# Mutating a Nanobody Against a YcfA Family Protein: Guess, Then Check

Target, a bacterial YcfA family protein: MFLAKYVTLSVTEIPPVQRSGSMKVREVINRLETDGWYLARTKGSHRQFKHPDKTGTVTVSGKPNVDVPIGTLKNIWRQAQLEEE

Binder, the starting nanobody, numbered sequentially from its first residue: QVQLVESGGGLVQAGGSLRLSCAASGFTFSISSMGWYRQAPGKEREFVAAIAWSDGSAYYADSVKGRFTISRDNAKNTVYLQMNSLKPEDTAVYYCAVSVFDDDDPDGLNLYWGQGTQVTVSS

Modelled complex:
Amino acid sequence: MFLAKYVTLSVTEIPPVQRSGSMKVREVINRLETDGWYLARTKGSHRQFKHPDKTGTVTVSGKPNVDVPIGTLKNIWRQAQLEEE
Amino acid sequence: QVQLVESGGGLVQAGGSLRLSCAASGFTFSISSMGWYRQAPGKEREFVAAIAWSDGSAYYADSVKGRFTISRDNAKNTVYLQMNSLKPEDTAVYYCAVSVFDDDDPDGLNLYWGQGTQVTVSS
């Protein structure tokens, strides 16, 4: 009989990059807004942000309480010209 | 239902000042941001100023920096736009906008617009 079945696994694993694995869409939006990105347009859950001093746009999708996948988050920071990665 | 009540527009001579107000109500969720946009006849609606509700940071279009100041009363869900040194090119309908998180809405973040208030700057 193996003792492995008595091991309680703490099952939630979040990557240790600045909240990257647990960062919600709403938190991403708040961060963009504090940098001066303003919501210019929405179509469903697709949100286009613009900045008065920066070129380009940032698109954020998804419900506010959903975790943003790490690859998507890195893309958002790059589009926003932020070093949150 | 979300309501935005704008006030403070009017006719003013160049070099004058106006103060716009916008109070938001009718929602049960948190504000993400509030701001002001404007639309002159025959032109696209353009960004003027916004304030992030999380920390009060304010941002402005280049055309109004140094002349306009956005501020808020967080307790009243109200944003203000102090417009100084007004120019004829500031003539437009000014729209208040609010972004609200709504966890019950499948879209989750909604942008609401006021009815607009006319600002006319005579030369």

Every structure and every ranking here is computed, resting on a model's in silico judgment of the interface and not on any laboratory measurement.

## 1. S33A, P106D and L109V

Three mutations go into the starting nanobody. S33, in CDR1, makes only slight contact with the target's E33. P106, in CDR3, just grazes the target's K63. L109, also in CDR3, lies against the target's I29, L39 and R47. Do S33A, P106D and L109V together compromise recognition of the target?

Prediction: No, recognition improves, and all three mutations carry forward into the parent sequence. In the model, A33 now rests against the target's E33, and D106 forms a backbone-to-backbone hydrogen bond with G62. V109 keeps I29 and L39 and adds a backbone hydrogen bond to R47. Nearby, the binder's unchanged D107 gains a salt bridge with R47. That pairing of opposite charges may help, but the gain can't be assigned to any one mutation.

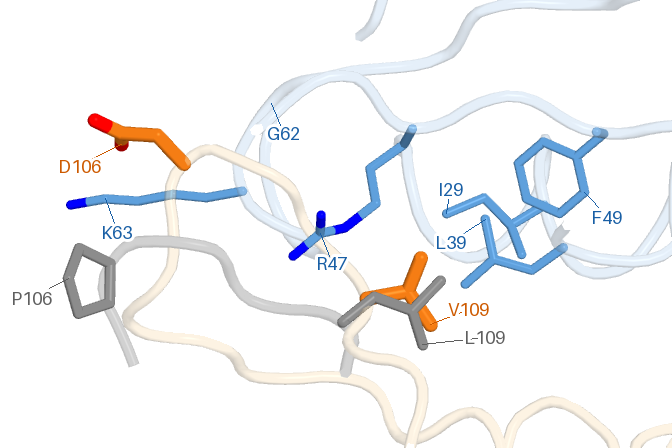
Close-up of L109V and P106D near target residues I29, L39, R47, F49, G62 and K63, with the old side chains gray, the new ones orange and the target's residues blue. Only one of the repeated predictions is pictured each time, with dashes for its possible hydrogen bonds; the text goes by what most predictions agree on, which may be fewer bonds.

## 2. A52N

A52 sits in CDR2, where its small side chain nestles against the target's E33 and T34. The mutation puts a larger, polar asparagine there. Would A52N make the binder better?

Prediction: Probably not; it looks far worse, and the parent sequence stays as it was. The model no longer finds a placement it trusts for this candidate, so there are no new contacts to read. A likely reason is size: asparagine is bulkier than alanine, and the space beside E33 and T34 may not admit it.

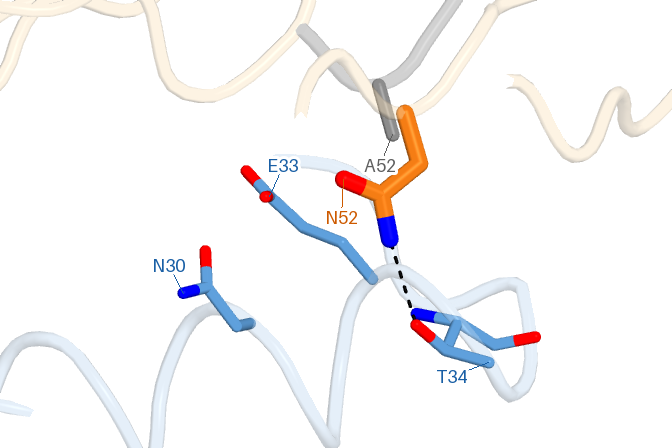
Close-up of A52N near target residues N30, E33 and T34.

## 3. S32R, D107R and G108N

S32, in CDR1, hydrogen-bonds to the target's E33. In CDR3, D107 touches the target's S45 and R47 and forms a salt bridge with R47, while G108 shares a backbone-to-backbone hydrogen bond with G62. How should the S32R, D107R, G108N variant be ranked against the parent sequence in binding the target?

Prediction: Far below the parent, which is kept. The binding pose becomes too uncertain to interpret. D107R would replace an attraction to the target's R47 with a meeting of two positive charges, which plausibly hurts, but three mutations arrive together and the blame can't be divided.

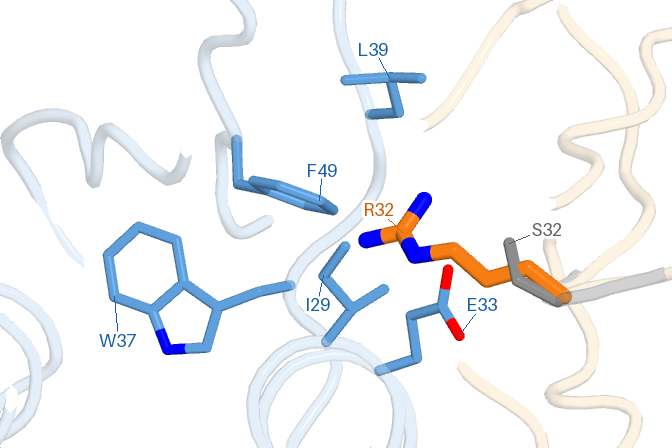
Close-up of S32R, laid onto the earlier design's pose, near target residues I29, E33, W37, L39 and F49.

## 4. L111M

L111, near the end of CDR3, rests against the target's L39. Methionine is also nonpolar, but longer and more flexible. Would the L111M variant bind the target weaker than the parent sequence, or stronger?

Prediction: Probably neither; the two come out roughly equal, and the parent sequence keeps L111. M111 has only a light contact with L39. Elsewhere the binder loses S30's hydrogen bond to R26, A33's contact with E33 and D106's backbone bond to G62. Those losses would suggest a decline, so the contacts don't explain the level result.

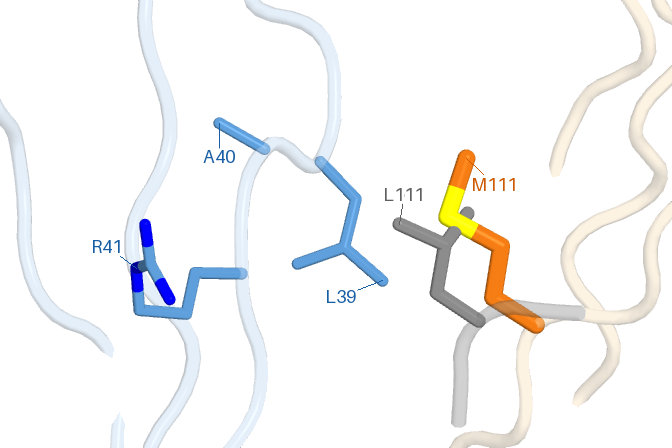
Close-up of L111M near target residues L39, A40 and R41.

## 5. S32H

The mutation returns to S32 in CDR1, alone this time. The serine still hydrogen-bonds to the target's E33, and histidine would bring a ring to the same spot. Does S32H compromise recognition of the target?

Prediction: Yes, recognition is severely compromised, and S32 stays. The model can't settle on how this candidate would bind. Histidine can form hydrogen bonds too, so its greater size is the likelier problem.

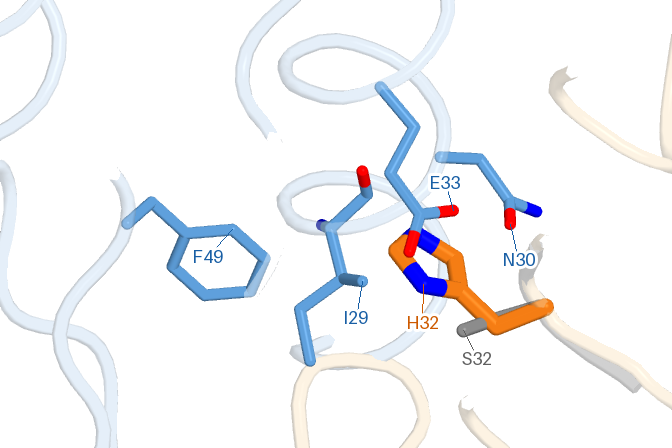
Close-up of S32H, laid onto the earlier design's pose, near target residues I29, N30, E33 and F49.

## 6. Y59H, F101Y and L111T

Y59, in CDR2, hydrogen-bonds to the backbone of the target's T34 and lies along T34, D35 and G36. F101, in CDR3, covers the target's R26, I29 and P64. L111 touches L39. Would Y59H, F101Y and L111T make the binder better?

Prediction: Probably not; it looks far worse, and none of the three is kept. No dependable pose emerges. Each mutation makes its side chain more polar or smaller, which may weaken nonpolar contact, but the trio gives no way to tell which change matters most.

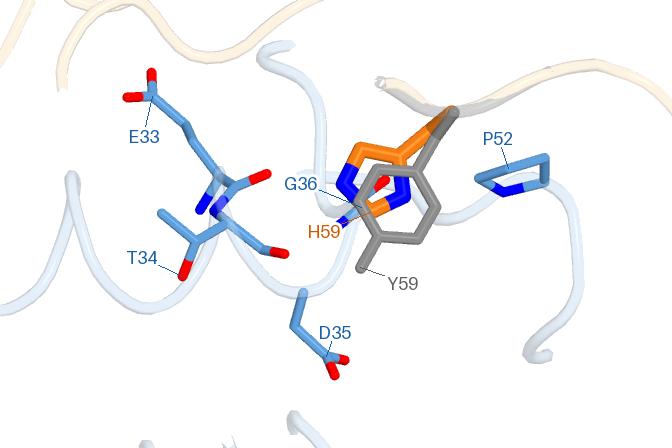
Close-up of Y59H, laid onto the earlier design's pose, near target residues E33, T34, D35, G36 and P52.

## 7. D107Y

D107, in CDR3, touches the target's S45 and R47 and holds a salt bridge with R47. Tyrosine gives up the charge for a large aromatic ring. How should the D107Y variant be ranked against the parent sequence in binding the target?

Prediction: Above it, so Y107 joins the parent sequence. The tyrosine spreads over G44, S45 and R47, and its backbone hydrogen-bonds to R47. The binder's D106 gains a salt bridge with K63, while G108 loses its backbone bond to G62. The ring's broader contact probably makes up for the missing charge.

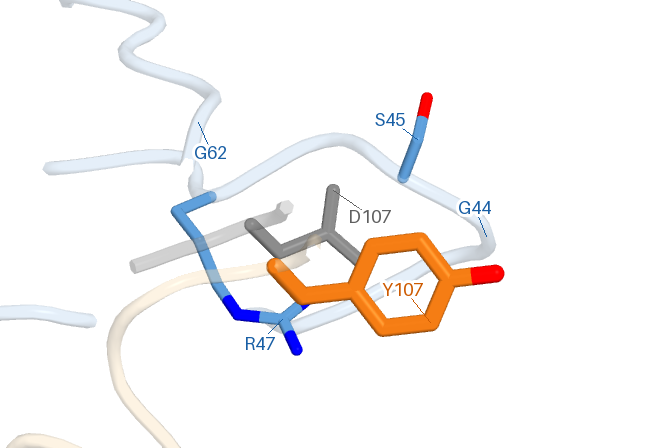
Close-up of D107Y near target residues G44, S45, R47 and G62.

## 8. D55T, Y107W and V109Y

D55, in CDR2, touches the target's T34. In CDR3, Y107 covers G44, S45 and R47, and V109 covers I29, L39 and R47; both also hydrogen-bond to R47 through their backbones. Would the D55T, Y107W, V109Y variant bind the target weaker than the parent sequence, or stronger?

Prediction: Weaker, most likely, and the parent sequence is unchanged. T55 still meets T34. W107 shifts to S45, G62 and K63, while Y109 reaches F49 and hydrogen-bonds to E33. Neither CDR3 residue keeps its backbone bond to R47, a loss that may outweigh the new contacts, though the three effects are mixed.

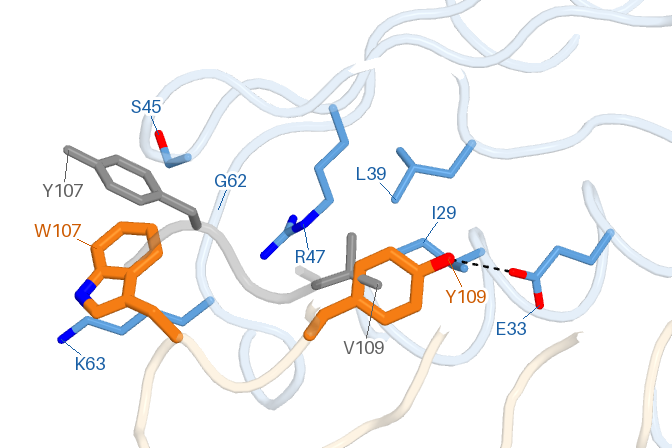
Close-up of V109Y and Y107W near target residues I29, E33, L39, S45, R47, G62 and K63.

## 9. D105N, Y107M and L111Y

All three mutations fall in CDR3. D105 lightly contacts the target's R47, K63 and P64. Y107 lies over G44, S45 and R47, with a backbone hydrogen bond to R47. L111 is close to L39, A40 and T42 but makes little contact. Do D105N, Y107M and L111Y compromise recognition of the target?

Prediction: Yes, recognition is badly compromised, and the parent sequence stands. The modelled complex loses any clear arrangement. Y107M removes an aromatic ring from a well-used contact, a plausible cause, but the other two mutations can't be cleared.

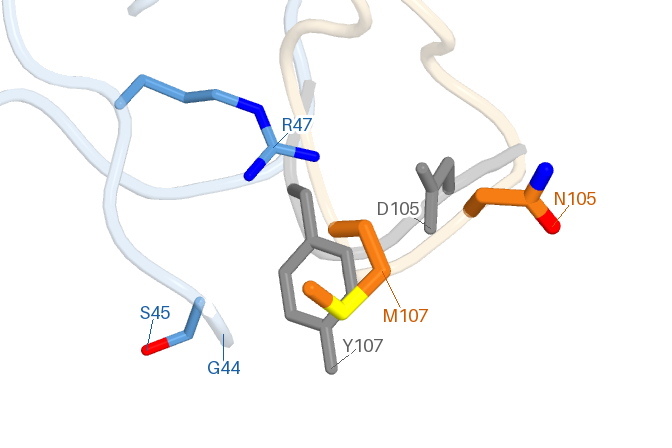
Close-up of Y107M and D105N, laid onto the earlier design's pose, near target residues G44, S45 and R47.

## 10. A52N

This mutation has been seen before, but the parent sequence now carries Y107. A52 still sits in CDR2 against the target's E33 and T34. Would A52N make the binder better in this new setting?

Prediction: Probably not; it looks far worse, and A52 remains. Again the model offers no pose worth reading. The altered CDR3 doesn't rescue the mutation, which fits the idea that this spot has little room for a larger polar side chain.

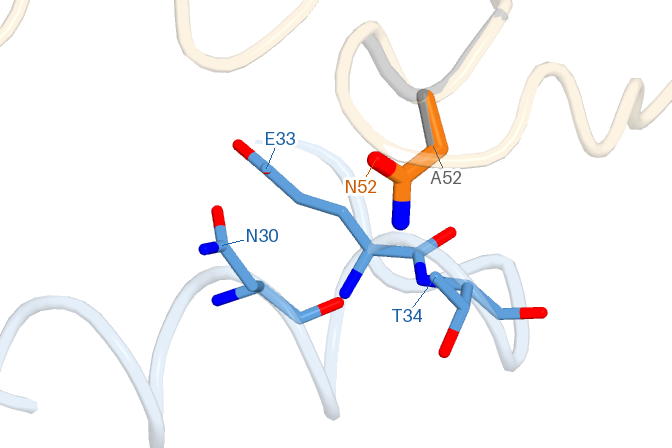
Close-up of A52N, laid onto the earlier design's pose, near target residues N30, E33 and T34.

## 11. A33K

A33, the small CDR1 residue kept since the first candidate, rests against the target's E33. Lysine is long and positively charged, so it might be expected to pair with that glutamate. How should the A33K variant be ranked against the parent sequence in binding the target?

Prediction: Far below it, and A33 stays. K33 touches E33 and Y38 and hydrogen-bonds to the backbone of W37, while the binder's Y59 gains a bond to the backbone of D35. The binder's Y37 loses its hydrogen bond to the backbone of L39. These contacts don't account for so large a drop; crowding by the long side chain is one possibility.

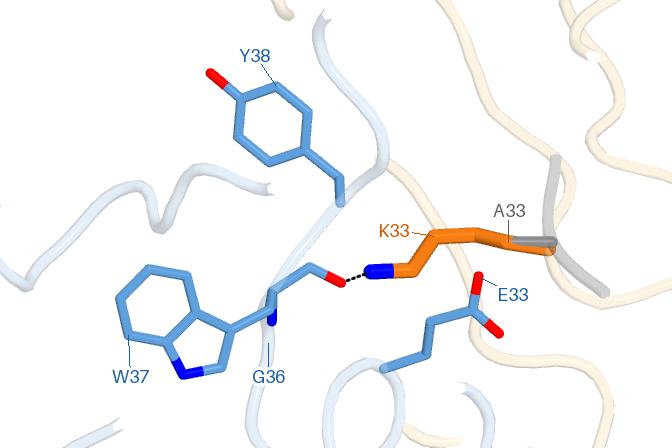
Close-up of A33K near target residues E33, G36, W37 and Y38.

## 12. S32T, D105N and D106G

S32 hydrogen-bonds to the target's E33. In CDR3, D105 has light contact with R47, K63 and P64, while D106 holds a salt bridge with K63 and a backbone-to-backbone bond with G62. Would the S32T, D105N, D106G variant bind the target weaker than the parent sequence, or stronger?

Prediction: Much weaker, most likely, so the parent sequence is retained. T32 keeps the bond to E33 and adds contact with I29. N105 has no lasting contact, and G106 only skims G62 and K63. The binder's S30 and D103 also lose their links to R26. Giving up negative charge near positive target residues may contribute, but the mutations aren't separated.

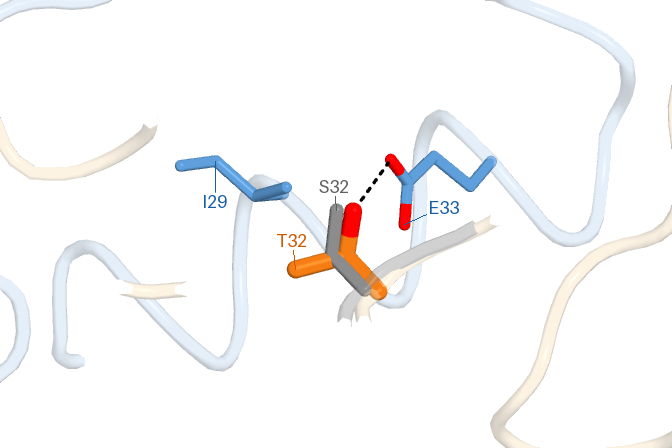
Close-up of S32T near target residues I29 and E33.

## 13. S30W, F101W and N110W

S30, in CDR1, hydrogen-bonds to the target's R26. In CDR3, F101 covers R26, I29, N30 and P64, and N110 hydrogen-bonds to R47. Each becomes tryptophan, the largest side chain. Do S30W, F101W and N110W compromise recognition of the target?

Prediction: Yes, recognition is strongly compromised, and all three are dropped. The model has no firm view of the resulting complex. Adding so much bulk at three places could well crowd the interface, though which tryptophan does the harm is unknown.

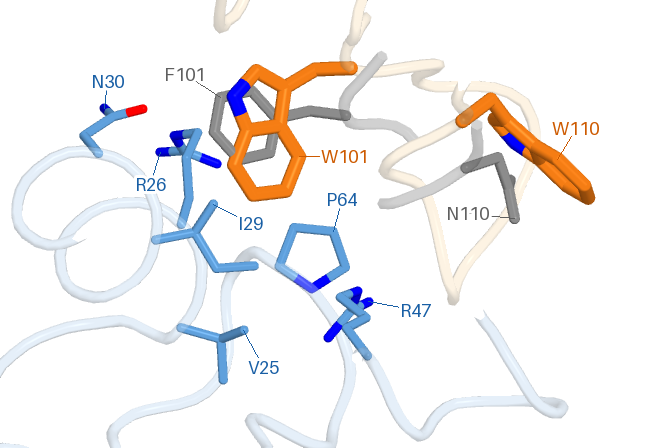
Close-up of F101W and N110W near target residues V25, R26, I29, N30, R47 and P64.

## 14. V109Y

V109Y appeared earlier in a group and now stands alone. V109, in CDR3, touches the target's I29, L39 and R47, and its backbone hydrogen-bonds to R47. Would V109Y make the binder better?

Prediction: Probably not; it looks worse, and V109 is kept. Y109 adds contact with F49 and a hydrogen bond to E33, but the backbone bond to R47 disappears. Contacts from the binder's S30 to R26, and from S54 and F101 to N30, go too. The larger side chain may disturb its surroundings more than its own new contacts repay.

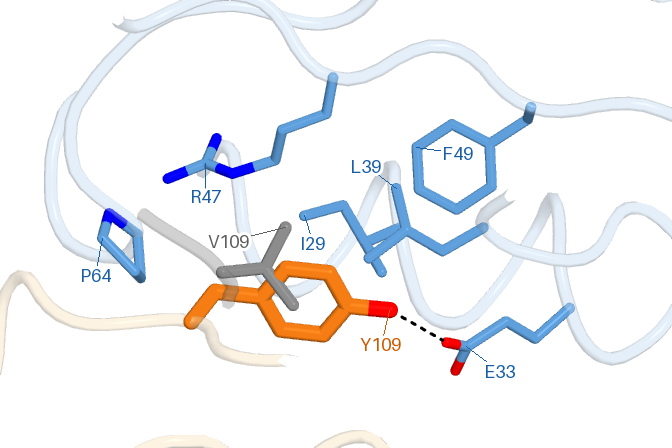
Close-up of V109Y near target residues I29, E33, L39, R47, F49 and P64.

## 15. D105I

D105, in CDR3, has only light contact with the target's R47, K63 and P64. Isoleucine swaps its negative charge for a nonpolar side chain. How should the D105I variant be ranked against the parent sequence in binding the target?

Prediction: About level with it, so D105 stays in place. I105 has no lasting contact with the target. Since the aspartate was doing little there, losing it probably costs little.

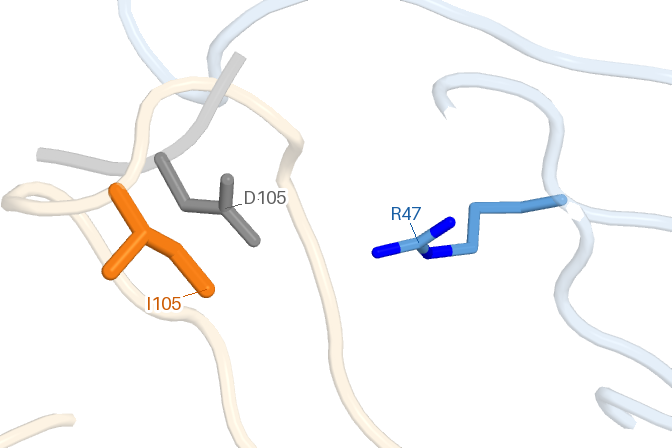
Close-up of D105I near target residue R47.

## 16. D103N

D103, in CDR3, forms a salt bridge with the target's R26. Asparagine is nearly the same size but uncharged. Would the D103N variant bind the target weaker than the parent sequence, or stronger?

Prediction: Probably neither; they look roughly equal, and D103 is retained. N103 hydrogen-bonds to R26 in place of the salt bridge. Keeping a polar partner for the arginine may be enough here.

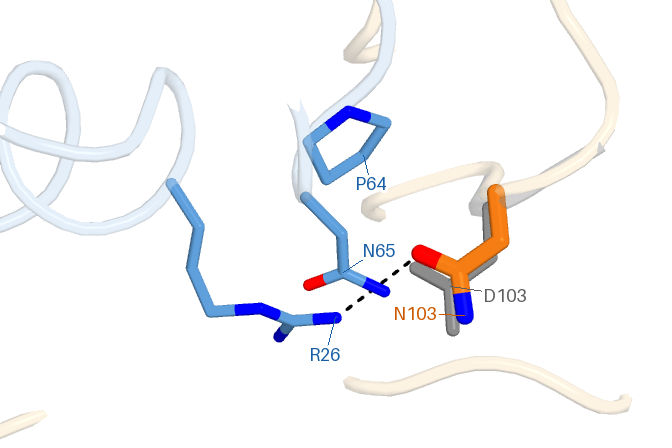
Close-up of D103N near target residues R26, P64 and N65.

## 17. S32K

S32 in CDR1 is tested once more, with its hydrogen bond to the target's E33 still in place. Lysine offers a positive charge to that acidic residue. Does S32K compromise recognition of the target?

Prediction: Yes, recognition is drastically compromised, and S32 survives again. The predicted complex has no reliable geometry. An opposite charge near E33 evidently isn't sufficient in the model, and the length of the side chain is the likely obstacle.

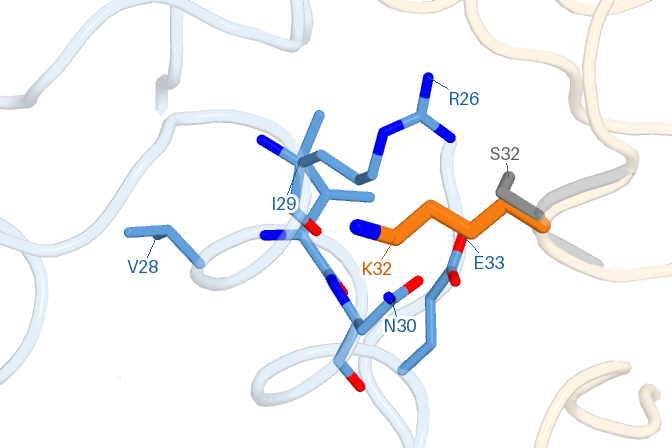
Close-up of S32K, laid onto the earlier design's pose, near target residues R26, V28, I29, N30 and E33.

## 18. Y59V

Y59, in CDR2, hydrogen-bonds to the backbone of the target's T34 and lies along T34, D35 and G36. Valine is smaller and can't make that side-chain bond. Would Y59V make the binder better?

Prediction: Probably, yes, and V59 enters the parent sequence. V59 sits against G36 and P52, and the binder's neighboring S57 picks up contact with T34. F101 loses its contact with N30. A compact nonpolar side chain may suit the surface beside P52 better than the tyrosine did.

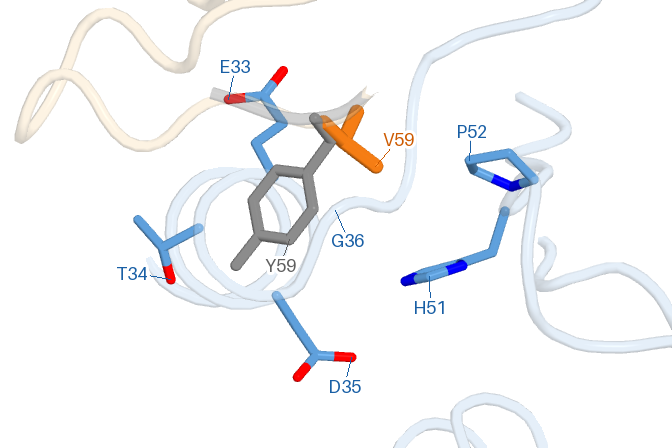
Close-up of Y59V near target residues E33, T34, D35, G36, H51 and P52.

## The final sequence

The highest-ranked design carries S33A, Y59V, P106D, D107Y and L109V, and is predicted to be far better than the starting nanobody.

Final binder: QVQLVESGGGLVQAGGSLRLSCAASGFTFSISAMGWYRQAPGKEREFVAAIAWSDGSAVYADSVKGRFTISRDNAKNTVYLQMNSLKPEDTAVYYCAVSVFDDDDDYGVNLYWGQGTQVTVSS

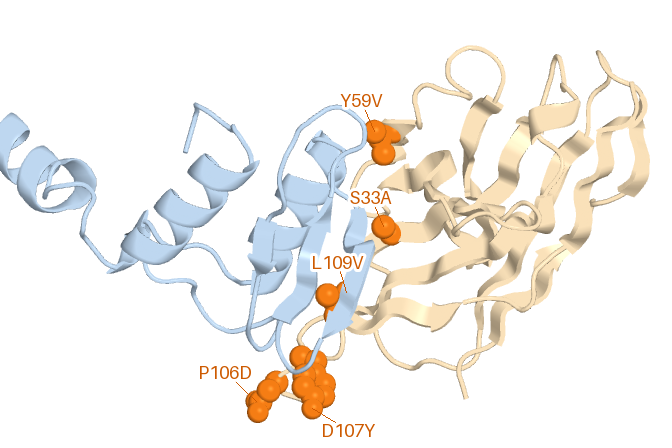
The whole final complex, with the target pale blue, the binder pale orange and the side chains that differ from the start shown as orange spheres.

## What this target wants from a binder

The predictions favor small side chains where CDR1 and CDR2 meet the target's E33 and T34. Serine at 32 and alanine at 52 are the safest choices: arginine, histidine and lysine at 32 all accompany steep predicted losses, the last two on their own, and A52N fails in two settings. At 33, alanine is favored over lysine, though its advantage over serine was only seen alongside other mutations. An opposite charge near E33 doesn't excuse a long side chain.

At 59, compact, nonpolar valine is preferred to tyrosine, beside G36 and P52. In CDR3, tyrosine at 107 is favored over aspartate for its broad contact with G44, S45 and R47. Valine at 109 is better than tyrosine, touching I29 and L39 while its backbone bonds to R47. Position 111 accepts leucine or methionine near L39.

The target's R26 calls for a polar partner, and aspartate or asparagine at 103 serves about equally. Aspartate at 106 can pair with K63, but its own value was never isolated. Position 105 tolerates isoleucine, so it seems to carry little of the interface. F101 covers R26, I29 and P64 and is sensibly kept, although its replacements were only tried in groups.

Above all, the predictions advise against adding bulk at 32 or 52, and against judging a mutation by its new contacts alone: V109Y gains several and still ranks lower.